# Side-chain replacements in a minibinder for hydrogenase maturation protease

The target is a hydrogenase maturation protease from Actinomycetes.

Target sequence: MTIVIGVGDRFRRDDGAGPAVVEALRGRTPDGVTLAVTDGEPARLIELWAGADLAIVVDAVRAEPSRPGRVHETGPDAVPRSGGSASSHTLGLGEAVALGRAMDRMPKELRVLAIEGAQFGWGCELTPPVAAAVETVAERIATLLARRRTPHGGRDMA

Starting binder sequence: SLTYEEALQFTEAELNQMIRNLKAEHAAAAGDGARQTDILRRAFVVVRRLLRHERERRRRGEPPR

All structures here are predicted, and the binding outcomes are computed from their interfaces rather than measured.

## Trial 1: I19L

After I19L, the binder likely binds about as well as the template, meaning the best design so far, here the starting sequence. I19, in the binder's second helix, rests against target A102, and leucine does the same. The two side chains are equal in size and differ in branching, to which this small nonpolar contact seems indifferent. The template keeps I19.

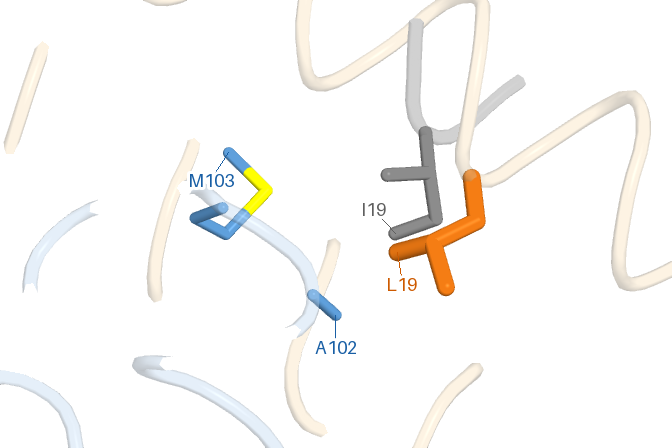
I19L beside target A102 and M103, with the old side chain in gray, the new one in orange and target residues in blue. Each close-up shows one of several predicted models, with close polar atoms joined by dashes; only those that persist from model to model count as bonds in the text.

## Trial 2: L51W

After L51W, the binder is predicted to hold the target more loosely than the template does. L51, in the binder's third helix, lies against target R81 and A98. Tryptophan keeps R81 but exchanges A98 for E95. Its broad, rigid ring probably fits poorly where leucine sits, and the replacement is dropped.

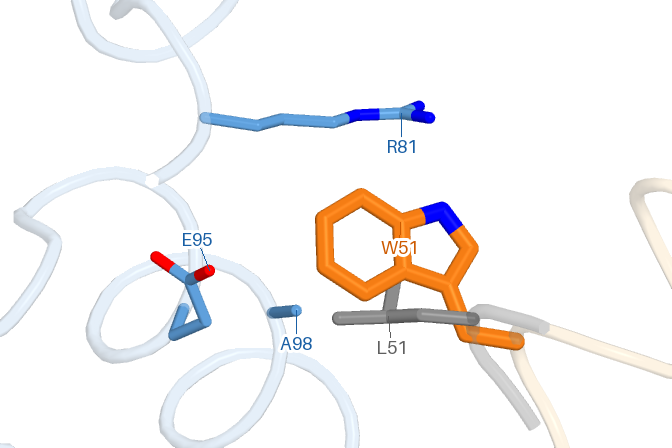
L51W with target R81, E95 and A98.

## Trial 3: A43E

Predicted binding after A43E is far weaker. Binder A43, in the third helix, touches target M103 with its methyl group. The variant cannot be placed reliably on the target, so its contacts are unknown. A plausible cause is that glutamate brings both bulk and charge against a nonpolar methionine. Alanine stays.

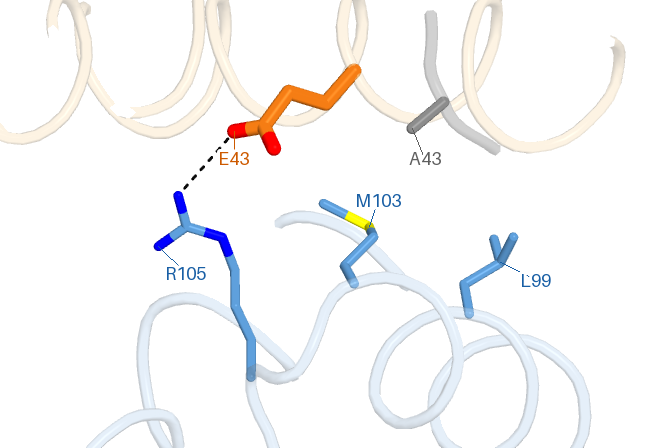
Binder replacement A43E with target L99, M103 and R105.

## Trial 4: L51F

Under L51F, modelled binding to the target is severely impaired. Leucine contacts target R81 and A98, whereas the phenylalanine variant yields no trustworthy complex to inspect. Together with L51W, this suggests that aromatic rings suit the position badly. Size alone cannot explain it, since the smaller ring does more harm. The template is unchanged.

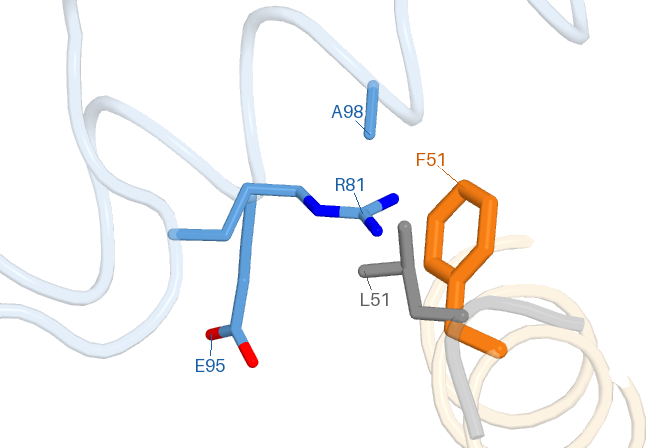
L51F near target R81, E95 and A98.

## Trial 5: I19T

In the modelled complex, the I19T variant binds about as favorably as the template. Threonine is smaller and more polar than isoleucine, but it has a methyl-bearing branch and still meets target A102. A modest amount of nonpolar surface appears to be enough here. With nothing gained, I19 remains.

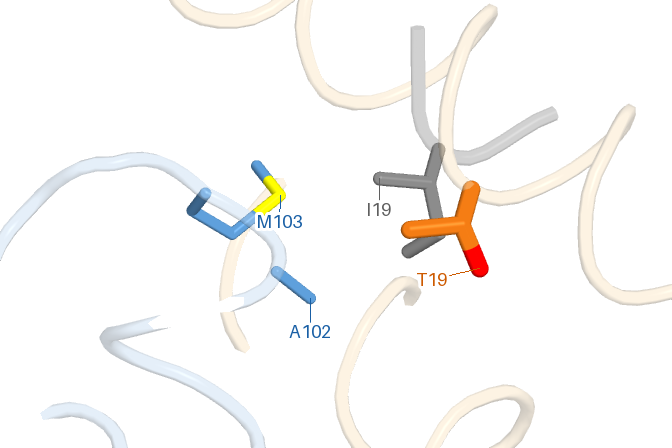
I19T beside target A102 and M103.

## Trial 6: R49A

After R49A, the binder is expected to bind tighter. Neither arginine nor alanine at this third-helix position makes a lasting contact with the target, so the contacts do not explain the gain. Alanine favors helices, and removing a charge from this arginine-rich stretch may ease repulsion within the binder. R49A enters the template.

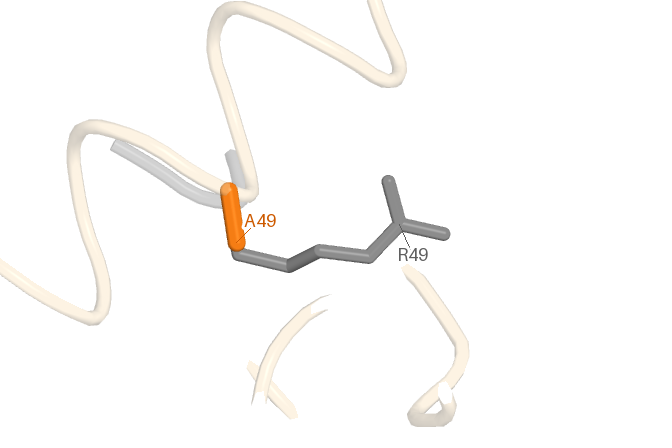
R49A, with no target residue close enough to be drawn.

## Trial 7: N21D

After N21D, the binder is predicted to hold the target more tightly than the template does. Position 21, in the binder's second helix, has no consistent partner on the target before or after the replacement. Aspartate adds a negative charge with little change in shape, which might improve the binder's charge balance, although the contacts offer no evidence. The template now carries N21D+R49A.

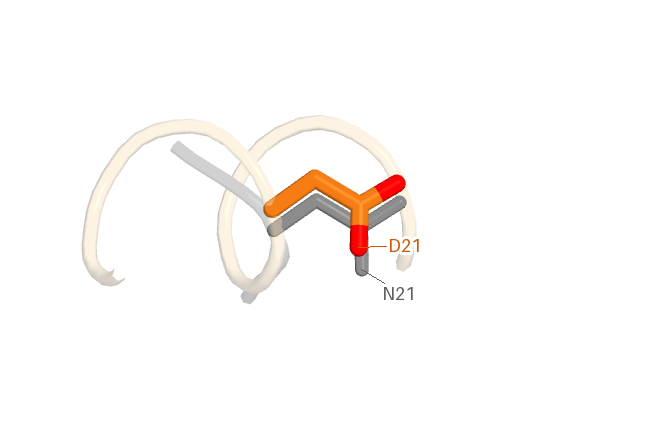
N21D, with no target residue near enough to appear.

## Trial 8: L51R

Computed binding after L51R is about the same. Like leucine, arginine touches target A98. It also forms a salt bridge with target E95, but puts its positive charge near that of target R81, which leucine simply leans against. The attraction and repulsion may roughly cancel, so a new salt bridge must be judged with its neighbors. The template retains L51.

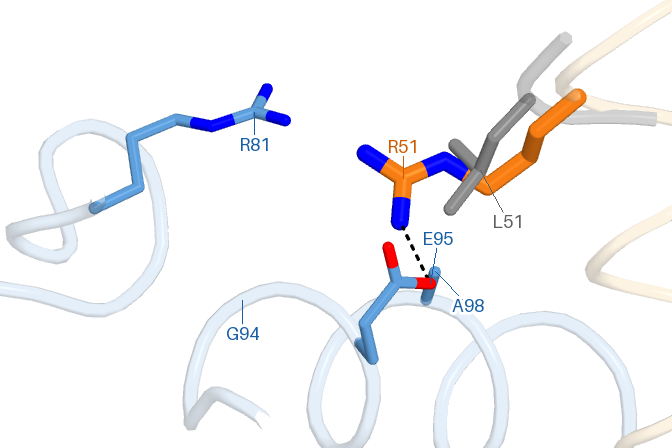
L51R among target R81, G94, E95 and A98.

## Trial 9: F44Y

Under F44Y, predicted binding is greatly impaired. F44, in the binder's third helix, nestles against target P42, E95 and L99. With tyrosine, the prediction settles on no dependable arrangement of the two proteins. The only addition is a hydroxyl at the ring's tip, so the site may lack room for a longer side chain or a well-placed partner for that group. The replacement is discarded.

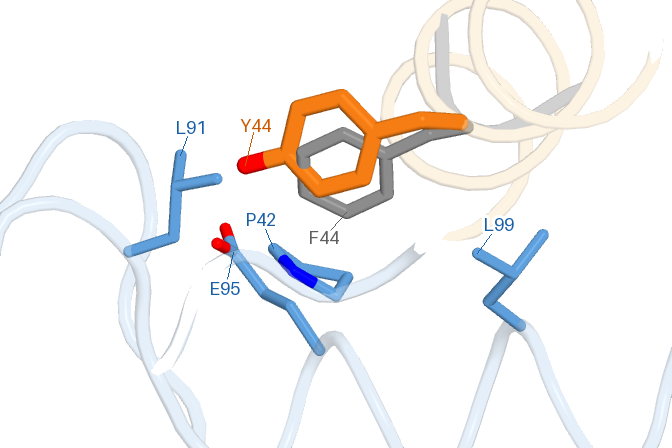
The F44Y variant laid onto the template's pose, with target P42, L91, E95 and L99.

## Trial 10: L40F

In the modelled complex, the L40F variant binds far less favorably than the template. L40, in the binder's third helix, fits against target A43, I46 and M103. Phenylalanine keeps I46 and M103 and reaches target R105, but loses target A43. Binder T37 also loses its packing against target E47, suggesting that the ring displaces this part of the helix. L40 stays.

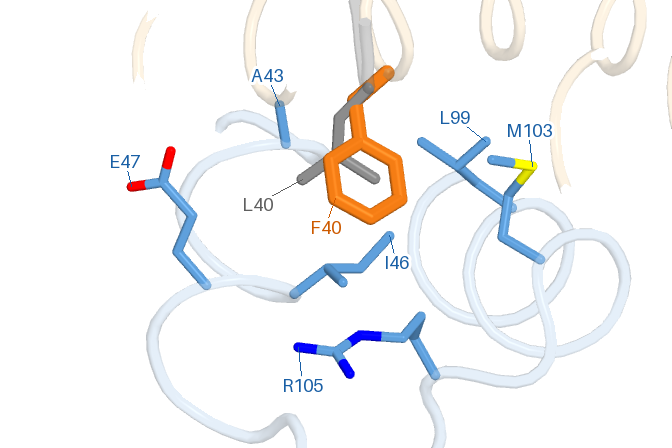
L40F with target A43, I46, E47, L99, M103 and R105.

## Trial 11: V47F

After V47F, the binder is expected to bind much more loosely. V47, in the binder's third helix, sits against target A98 and L99. Phenylalanine keeps both and adds target A102, yet binder I19 loses A102 and binder L51 loses A98. The ring probably acts as a wedge, gaining its own contact while lifting other side chains away. Valine is retained.

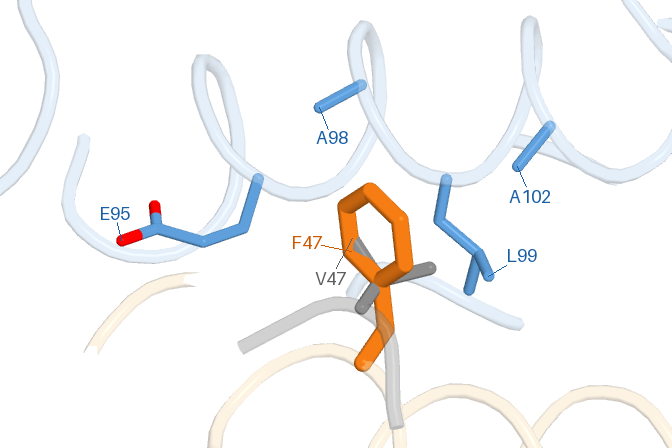
V47F with target E95, A98, L99 and A102.

## Trial 12: H26F

After H26F, the binder is predicted to hold the target about as tightly as the template does. H26, in the binder's second helix, lies against target M103 and R105, as does phenylalanine. Either flat ring seems to serve, which implies that histidine's polar nitrogens are not essential here. The template keeps H26.

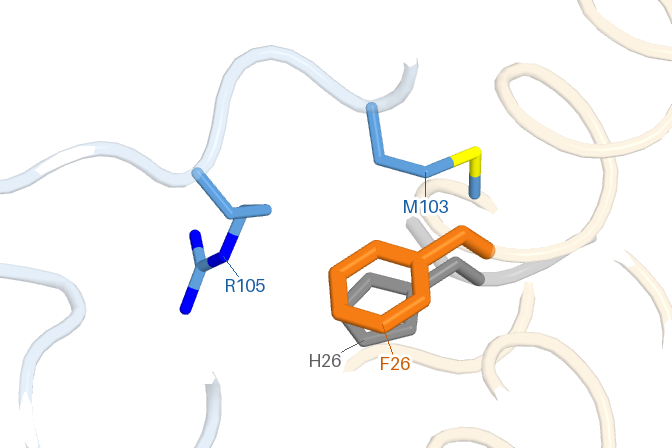
H26F beside target M103 and R105.

## Trial 13: L51A

Computed binding after L51A is essentially unchanged. Alanine gives up leucine's contact with target A98 and only grazes target R81. Leucine therefore seems to contribute little, and the aromatic replacements more likely suffer from obstruction than from its absence. A position can be dispensable and still be sensitive to what occupies it. L51 remains.

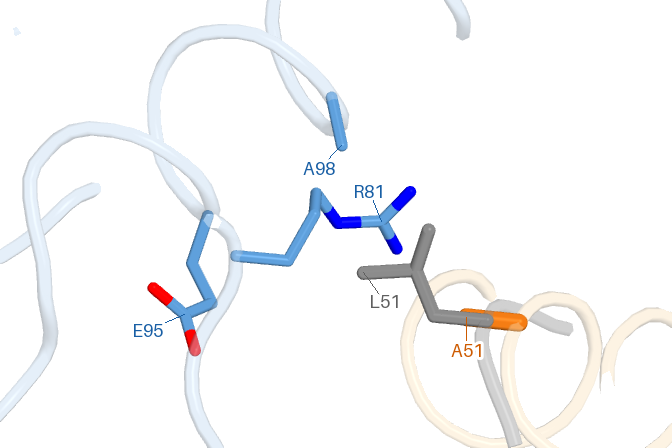
L51A with target R81, E95 and A98.

## Trial 14: I19Y

Under I19Y, modelled binding is sharply impaired. Isoleucine meets target A102, but the tyrosine variant's placement is too uncertain for contacts to be assigned. Since leucine and the hydroxyl-bearing threonine are both tolerated, the bulk of the ring is a likelier cause than polarity. The replacement is not kept.

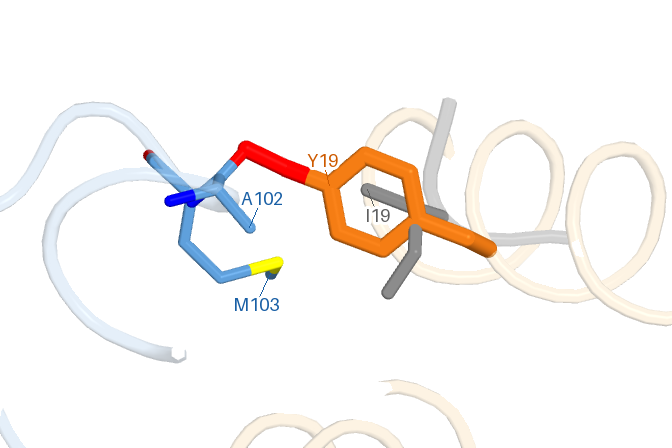
I19Y near target A102 and M103.

## Trial 15: R41D

In the modelled complex, the R41D variant binds less favorably than the template. R41, in the binder's third helix, forms a salt bridge with target E41. The shorter aspartate loses this pairing and merely brushes target A43. The missing attraction, perhaps compounded by a negative charge near the glutamate, probably accounts for the decline. R41 stays.

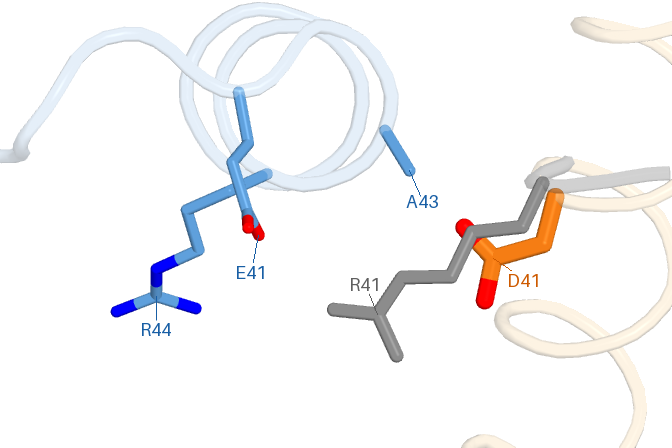
R41D with target E41, A43 and R44.

## Trial 16: F44H

After F44H, the binder is expected to bind tighter. Histidine preserves phenylalanine's packing against target P42 and L99 and turns the contact with target E95 into a hydrogen bond. Binder R48, a helical turn away, now rests against E95 too. Unlike tyrosine, histidine carries its polar atoms within a compact ring, which apparently lets it engage the glutamate without crowding the site. F44H enters the template.

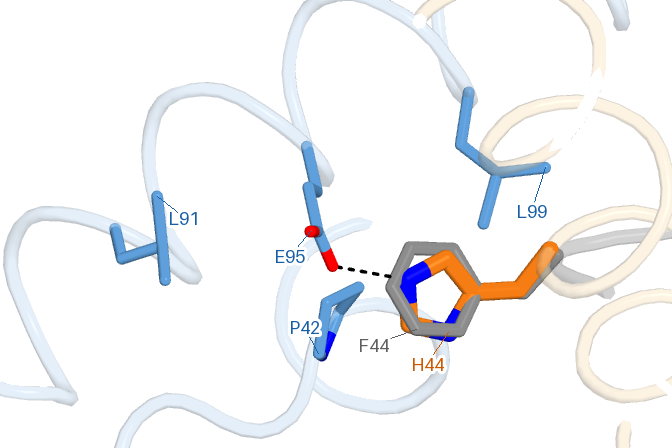
F44H with target P42, L91, E95 and L99.

## The resulting design

The best design overall is N21D+F44H+R49A. It is predicted to bind far better than the starting sequence, and its interface is modelled with confidence.

Final binder sequence: SLTYEEALQFTEAELNQMIRDLKAEHAAAAGDGARQTDILRRAHVVVRALLRHERERRRRGEPPR

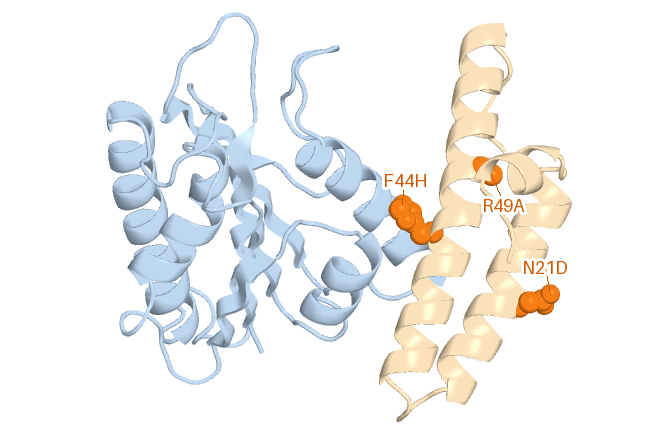
The whole final complex, with the target in pale blue, the binder in pale orange and the side chains of N21D+F44H+R49A as orange spheres.

## What this target wants from a binder

The predictions favor compact nonpolar side chains along the binder's third helix: L40 against target A43, I46 and M103, binder A43 against target M103, and V47 against target A98 and L99. From the second helix, binder I19, L22, K23 and H26 cover target A102, M103 and R105. Position 19 accepts isoleucine, leucine or threonine, and position 26 accepts histidine or phenylalanine.

Around this nonpolar patch, the models pair target glutamates with polar partners. They prefer histidine at binder position 44 for target E95, and arginine over aspartate at position 41 for target E41. Binder T37 hydrogen-bonds to target E47, though no trial tests it directly. Away from the interface, binder D21 and A49 are favored for reasons the contacts do not reveal.

The predictions disfavor acidic residues at binder positions 41 and 43, tyrosine at 44, and aromatic rings at 19, 40, 47 and 51, even though 51 tolerates alanine and arginine. On this surface, they reward close fit and well-placed polar groups over added bulk.